The starting design is a 119-residue nanobody (VHH) that sits across strands and loops of the bacterial endoribonuclease YoeB, using all three CDRs and part of its framework. All structures and binding effects here are computed predictions, not measurements.

Target sequence: MARTLQWDFDAWEDYLYWQSYDKKILKRINQLIKDIIRNPFDGIGKPEPLKKNLAGLWSRRIDDEHRIVYIIESDVIIILSCRGHYN

Starting design: QLQLVESGGGLVQPGGSLRLSCEASGFTVGTNTMYWYRQAPGKQRELVAFINRGGSTNYADSVKGRFTISRDNAKNTVYLQMNSLRPEDTAIYYCAKFEKGGNSLEGYWGKGTPVTVSS

This is the structural model for those sequences.
Amino acid sequence: MARTLQWDFDAWEDYLYWQSYDKKILKRINQLIKDIIRNPFDGIGKPEPLKKNLAGLWSRRIDDEHRIVYIIESDVIIILSCRGHYN
Amino acid sequence: QLQLVESGGGLVQPGGSLRLSCEASGFTVGTNTMYWYRQAPGKQRELVAFINRGGSTNYADSVKGRFTISRDNAKNTVYLQMNSLRPEDTAIYYCAKFEKGGNSLEGYWGKGTPVTVSS
């Protein structure tokens, strides 16, 4: 059964930022999302579960500076951020 | 100041029911996606349910059909009705929201309310 893809508004703003600012990073984000859909817990970008106040969420590396942060469930993937870091 | 306060946890027999509440202050639950998570001892925190700002809900497979998330915007409160409880539902239950502060994603959590399901 296919999952729906849900964007938090903050994440959608991040995505629009990259669409205007750096299409190489946007292309990387698109690759990551495709891979998350296929392999939610393994794959490109060094997937890892997050800790502390983000425990229960997952992260993959966009580059050295930026991360995509998401929630994975059987029915939905929620993108929470795709610009900046955390911590 | 954002605060989330869970209540309604307790000890219950298998097959029983509990209703958890999450009272929010410092923001409006009705304009946010609100999440219930749980964490059993020695395990990772896992998502149980969420309700988005449009009122659509989602549930983990393990609780689907037994748990219902809802909200009361007038009371700024989110609920988790838990029916047909099983020993594997034993955990601390947390209410959460996530929000970007500048370029940094932040998680806001309550202290949790413990639920024990045991005969």

Numbering is sequential along each chain, not an antibody scheme, and residues belong to the binder unless labelled as the target's. In CDR3, Phe98 rests on target Leu54, Leu57 and Leu80, Leu105 lies against target Leu54, Val69 and Ser81, and Lys100 forms a salt bridge with target Asp14. Tyr35 and Phe50 cover hydrophobic strand residues, while framework Lys64 pairs with target Asp75. Each design is built on and compared with the template, the best design so far.

With p.Phe98Glu, the modelled complex seems far more loosely bound. No reliable pose emerges. The likely cause is that a charged carboxylate replaces a ring lying on three target leucines, which offer nothing to offset its burial.

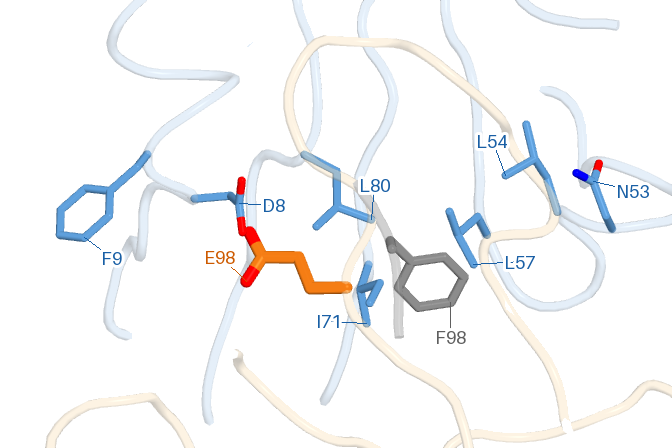
Mutation p.Phe98Glu laid onto the earlier pose near target Leu54, Leu57 and Leu80, with the old side chain gray, the new one orange and target residues blue. Only one of the repeated predictions is pictured each time, with dashes for its possible hydrogen bonds; some don't hold up in repeat predictions, and the text doesn't count them.

The p.Thr28Ala + p.Asn58Tyr design is predicted to bind about the same. Position 28 in CDR1 has no lasting contact either way. In CDR2, Asn58 only grazes the target, whereas Tyr58 hydrogen-bonds to target Asp75 and lies against it and Val76. The added contacts bring no clear gain, and the template stays.

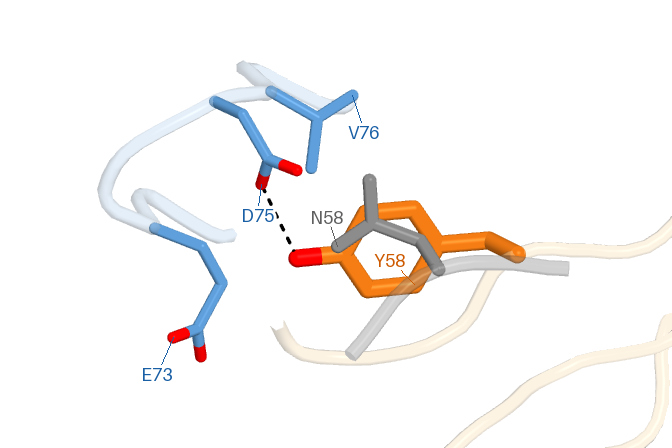
Mutation p.Asn58Tyr beside target Glu73, Asp75 and Val76.

Predicted change in binding for p.Asn52Gln + p.Phe98Gln: a large decrease. The binder cannot be placed with confidence. Asn52 in CDR2 has only a marginal contact to lose, with target Gln6, so a polar amide on the leucine patch is the likelier cause, though the mutations are not separated.

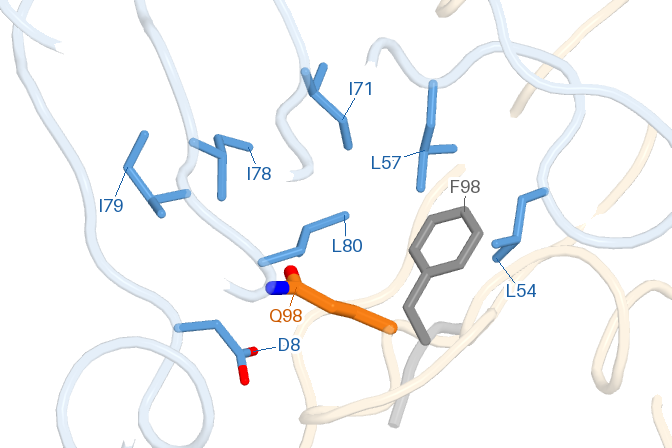
Mutation p.Phe98Gln laid onto the earlier pose near target Leu54, Leu57 and Leu80.

Following p.Phe98Tyr + p.Glu106Asn, the target is expected to be bound better than by the template. Tyr98 keeps a ring on all three leucines. Asn106 gives up the glutamate's hydrogen bond to target Asn53, while Ser104 gains one to target Asn87. Neither mutation can be credited alone, and both enter the template.

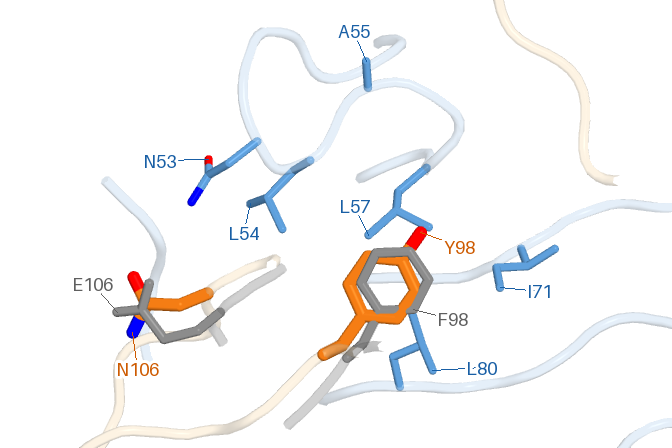
Mutations p.Phe98Tyr + p.Glu106Asn with target Asn53, Leu54, Leu57 and Leu80.

Against YoeB, p.Ser104Thr + p.Asn106Val is computed to be about as good a binder as the template. Thr104 loses the bond to target Asn87, and Val106, like the asparagine, only brushes target Asn53 and Leu54. Both CDR3 positions appear tolerant, and neither mutation is kept.

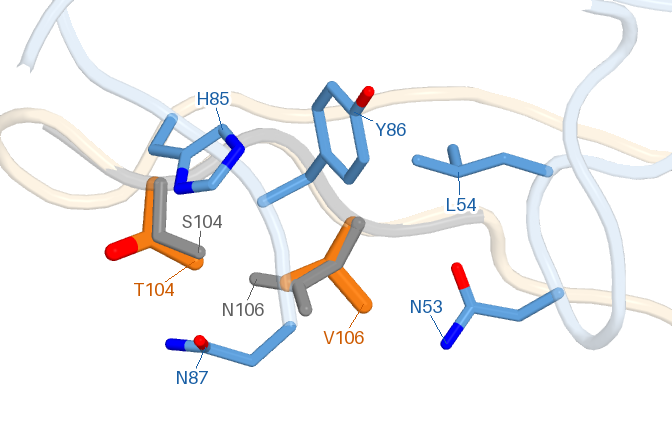
Mutations p.Ser104Thr + p.Asn106Val near target Asn53, Leu54, Tyr86 and Asn87.

With p.Asn58Tyr alone, the modelled complex seems more tightly bound. In this template Asn58 already hydrogen-bonds to target Asp75. Tyrosine keeps that bond and adds packing against target Glu73, Asp75 and Val76, which plausibly supplies the gain. It is carried forward, although its earlier neutral showing suggests that the benefit depends on the surrounding sequence.

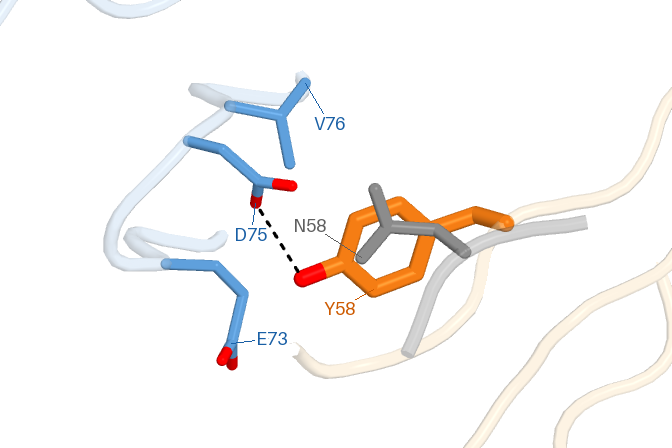
Mutation p.Asn58Tyr with target Glu73, Asp75 and Val76.

The p.Asn103His + p.Ser104Tyr design is predicted to bind about the same. Position 103 bonds to target His85 backbone to backbone, and histidine preserves this. Tyr104 trades the hydrogen bond to target Asn87 for packing along target His85, Tyr86 and Asn87, apparently an even exchange. The template is unchanged.

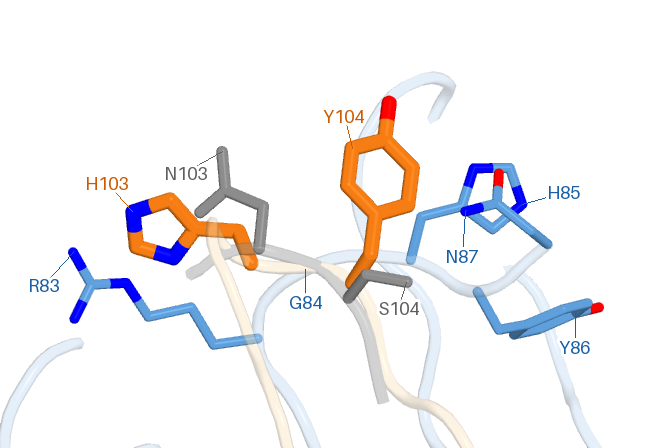
Mutations p.Asn103His + p.Ser104Tyr along target Arg83 to Asn87.

Predicted change in binding for p.Ser104Thr: essentially none. Threonine leans on target Tyr86 instead of bonding to target Asn87, again suggesting that this bond is dispensable. Ser104 stays.

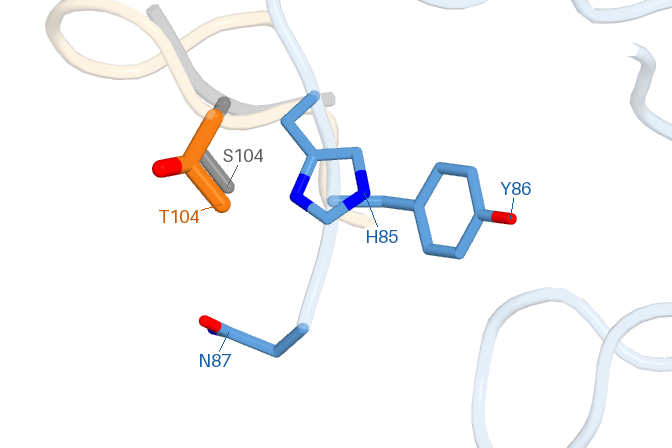
Mutation p.Ser104Thr beside target His85, Tyr86 and Asn87.

Following p.Arg53His, the target is expected to be bound worse. Both side chains reach target Phe9 from CDR2, but Tyr58 loses its packing against target Asp75. Histidine is shorter and mostly uncharged, so it may be a poorer match for the acidic neighbours, target Asp8 and Asp10.

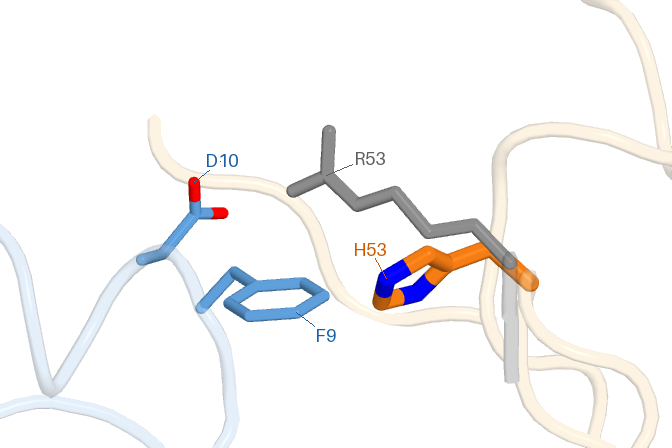
Mutation p.Arg53His beside target Phe9 and Asp10.

Against YoeB, p.Phe50Leu + p.Leu105Phe + p.Gly107Leu is computed to be a far worse binder than the template. Leu50 nearly loses the ring's contact with target Ile78, and Leu107 retains a backbone bond to target Asn53. Phe105 adds contacts with target Leu80, Ser81 and Tyr86, but Tyr98 comes off target Leu54. Crowding at the leucine patch and thinner cover of the strand may both contribute.

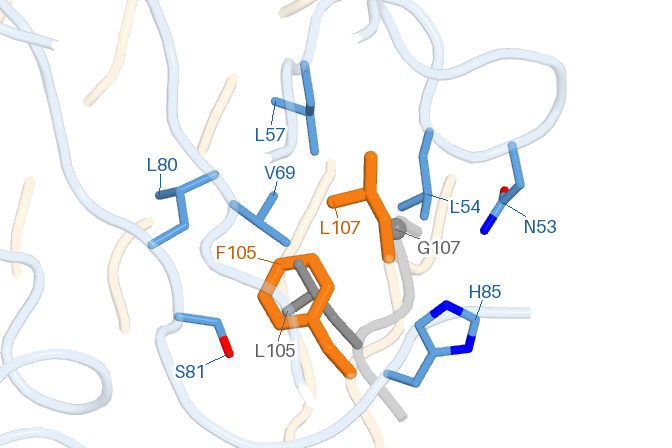
Mutations p.Leu105Phe + p.Gly107Leu among target Asn53, Leu54, Val69 and Leu80.

With p.Glu99Ala + p.Ser104Thr, the modelled complex seems more tightly bound. Position 99 in CDR3 makes no persistent contact before or after. Thr104 settles on target Tyr86, and framework Arg45 gains a hydrogen bond to the backbone of target Lys52. Since p.Ser104Thr alone is neutral on the same template, the gain appears to need Ala99, perhaps through loop shape or charge. Both join the template.

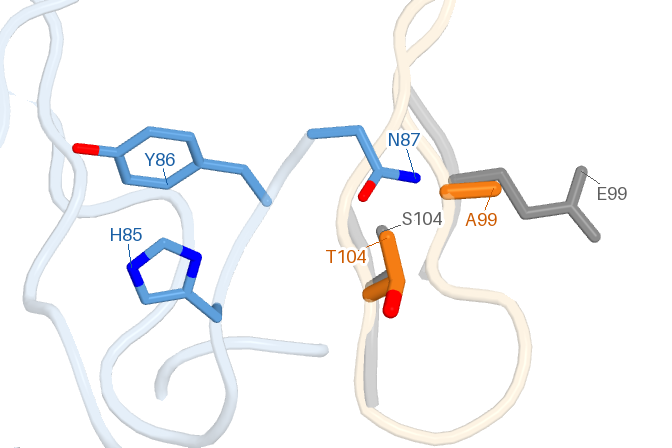
Mutations p.Glu99Ala + p.Ser104Thr with target His85, Tyr86 and Asn87.

The p.Tyr35Leu + p.Tyr58His design is predicted to bind worse. Leu35 in CDR1 scarcely reaches target Ile71, which the tyrosine covers. His58 keeps the hydrogen bond to target Asp75 but no longer packs against it. Smaller side chains seem to fill these sites less well, despite some new contacts elsewhere.

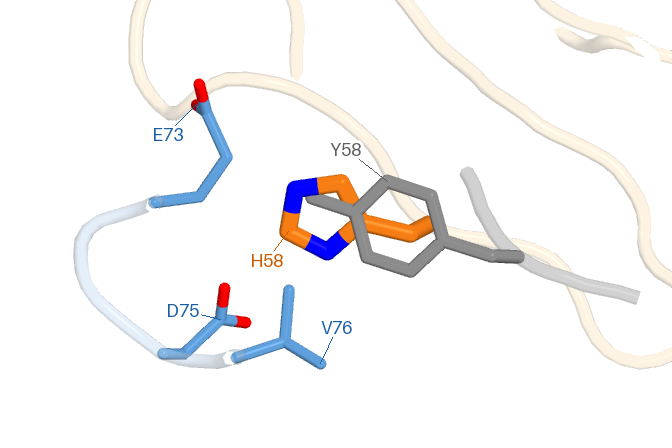
Mutation p.Tyr58His beside target Glu73, Asp75 and Val76.

Predicted change in binding for p.Asn52Asp + p.Tyr58Asn: a decrease. Asp52 exchanges packing on target Phe9 for a hydrogen bond to target Gln6, and Asn58 merely skims target Asp75 and Val76. The loss fits the earlier benefit of Tyr58, though Asp52 may share responsibility.

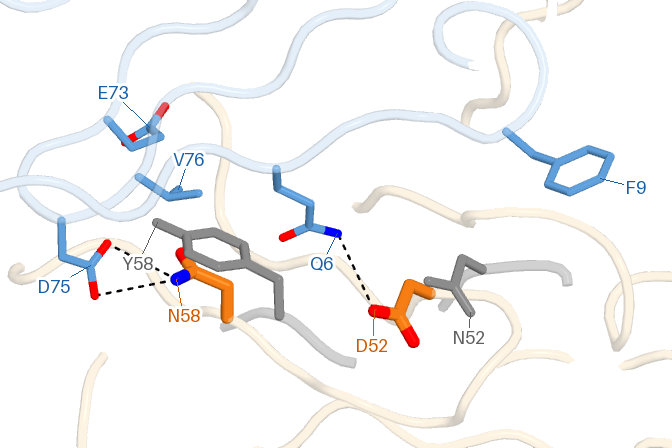
Mutations p.Asn52Asp + p.Tyr58Asn with target Gln6, Phe9, Asp75 and Val76.

Following p.Tyr98Trp, the target is expected to be bound worse. Tryptophan meets the same three leucines, so the local contacts do not explain the drop. Arg45 loses its bond to target Lys52, which could mean that the larger ring shifts how the binder sits.

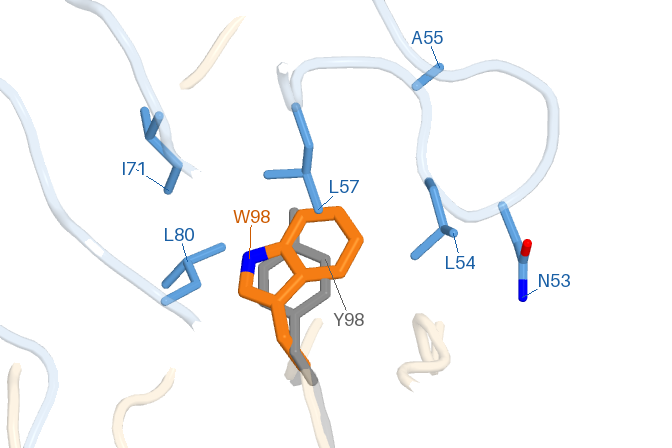
Mutation p.Tyr98Trp against target Leu54, Leu57 and Leu80.

Against YoeB, p.Thr33Ala + p.Asn106Ser is computed to be a worse binder than the template. Alanine removes the CDR1 hydroxyl at position 33, and the hydrogen bond to target Asp8 goes with it, while position 106 stays peripheral. That bond is a plausible cause, but the Arg45 bond also disappears and neither mutation is tested alone.

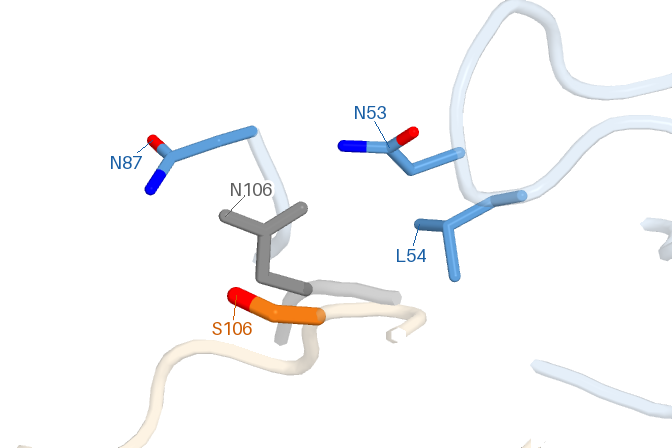
Mutation p.Asn106Ser near target Asn53, Leu54 and Asn87.

With p.Gly54Val + p.Tyr58Ser + p.Tyr98Leu, the modelled complex seems far more loosely bound. Val54 in CDR2 gains packing on target Phe9, but Ser58 lets go of target Glu73, Asp75 and Val76, and Leu98 holds only target Leu57 of the three leucines. Losing both rings probably outweighs the new contacts.

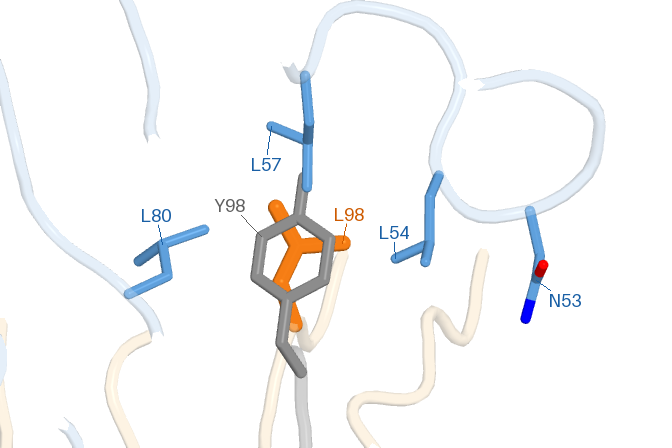
Mutation p.Tyr98Leu with target Leu54, Leu57 and Leu80.

The p.Gly55Ala + p.Gly101Asp + p.Asn103Leu design is predicted to bind better. Ala55 in CDR2 and Asp101 in CDR3, like the glycines they replace, have no stable target contact. Leu103 keeps the backbone bond to target His85 and moves its packing from target Gly84 to Arg83, whose long aliphatic stem may suit leucine. Replacing glycines could also stiffen the loops. All three mutations are carried forward.

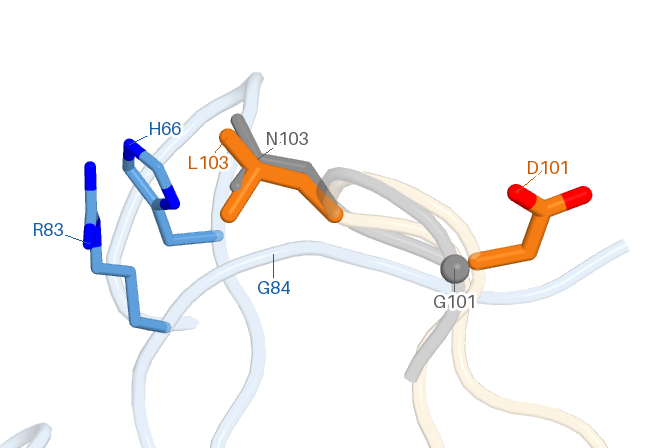
Mutations p.Gly101Asp + p.Asn103Leu near target His66, Arg83 and Gly84.

Predicted change in binding for p.Ala55Gly + p.Asn106Val: essentially none. Position 55 remains off the interface and position 106 at its edge, near target Leu54. This suggests that Ala55 contributes little to the preceding gain. The template stands.

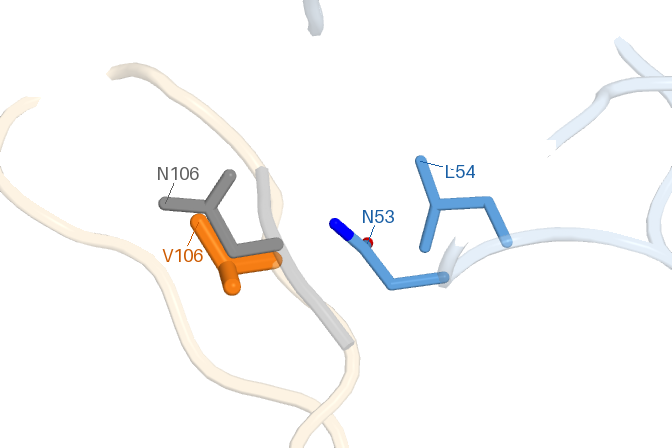
Mutation p.Asn106Val beside target Asn53 and Leu54.

Following p.Gly54Phe + p.Tyr98Ser + p.Leu105Ala, the target is expected to be bound far worse. No dependable pose is found. Shrinking both Tyr98 and Leu105 probably strips the cover from the hydrophobic patch around target Leu54, although new bulk near target Phe9 may also matter.

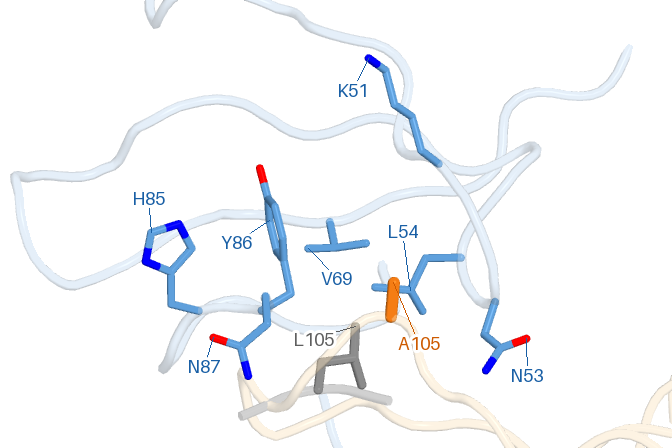
Mutation p.Leu105Ala laid onto the earlier pose near target Leu54, Val69 and His85.

The best design overall carries p.Gly55Ala + p.Asn58Tyr + p.Phe98Tyr + p.Glu99Ala + p.Gly101Asp + p.Asn103Leu + p.Ser104Thr + p.Glu106Asn. It is predicted to bind far better than the start, with a confidently modelled interface.

Final design: QLQLVESGGGLVQPGGSLRLSCEASGFTVGTNTMYWYRQAPGKQRELVAFINRGASTYYADSVKGRFTISRDNAKNTVYLQMNSLRPEDTAIYYCAKYAKDGLTLNGYWGKGTPVTVSS

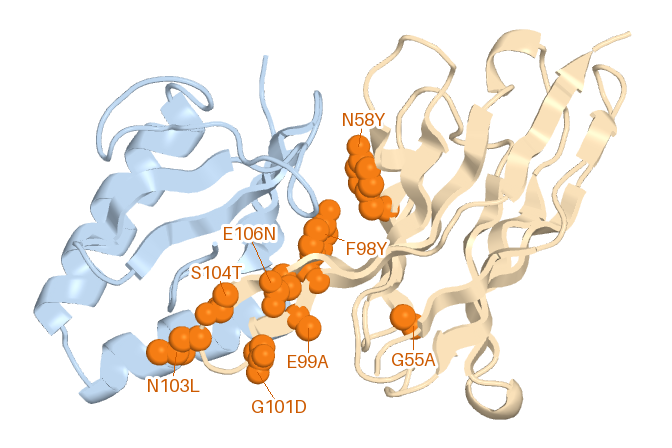
The final complex, with YoeB pale blue, the nanobody pale orange and side chains that differ from the start as orange spheres.

The predictions favor, above all, a six-membered aromatic ring at position 98 on target Leu54, Leu57 and Leu80, with Leu105 alongside. They also favor tyrosine at 58, which both packs and hydrogen-bonds at target Asp75, and arginine over histidine at 53, which in the final model meets target Phe9 and forms a salt bridge with Asp10. Tyr35 and Phe50 on the strand isoleucines and Thr33 at target Asp8 look worth keeping, though each is changed only in combination. Lys100, paired with target Asp14, is never varied.

In CDR3, the favored design has alanine at 99, Leu103 against target Arg83, and backbone bonds from 103 and 105 to target His85, while 104 and 106 accept several side chains. The predictions disfavor glutamate or tryptophan at 98, every combination that removes its ring, and combinations that shrink the other interface aromatics, even when new contacts appear elsewhere.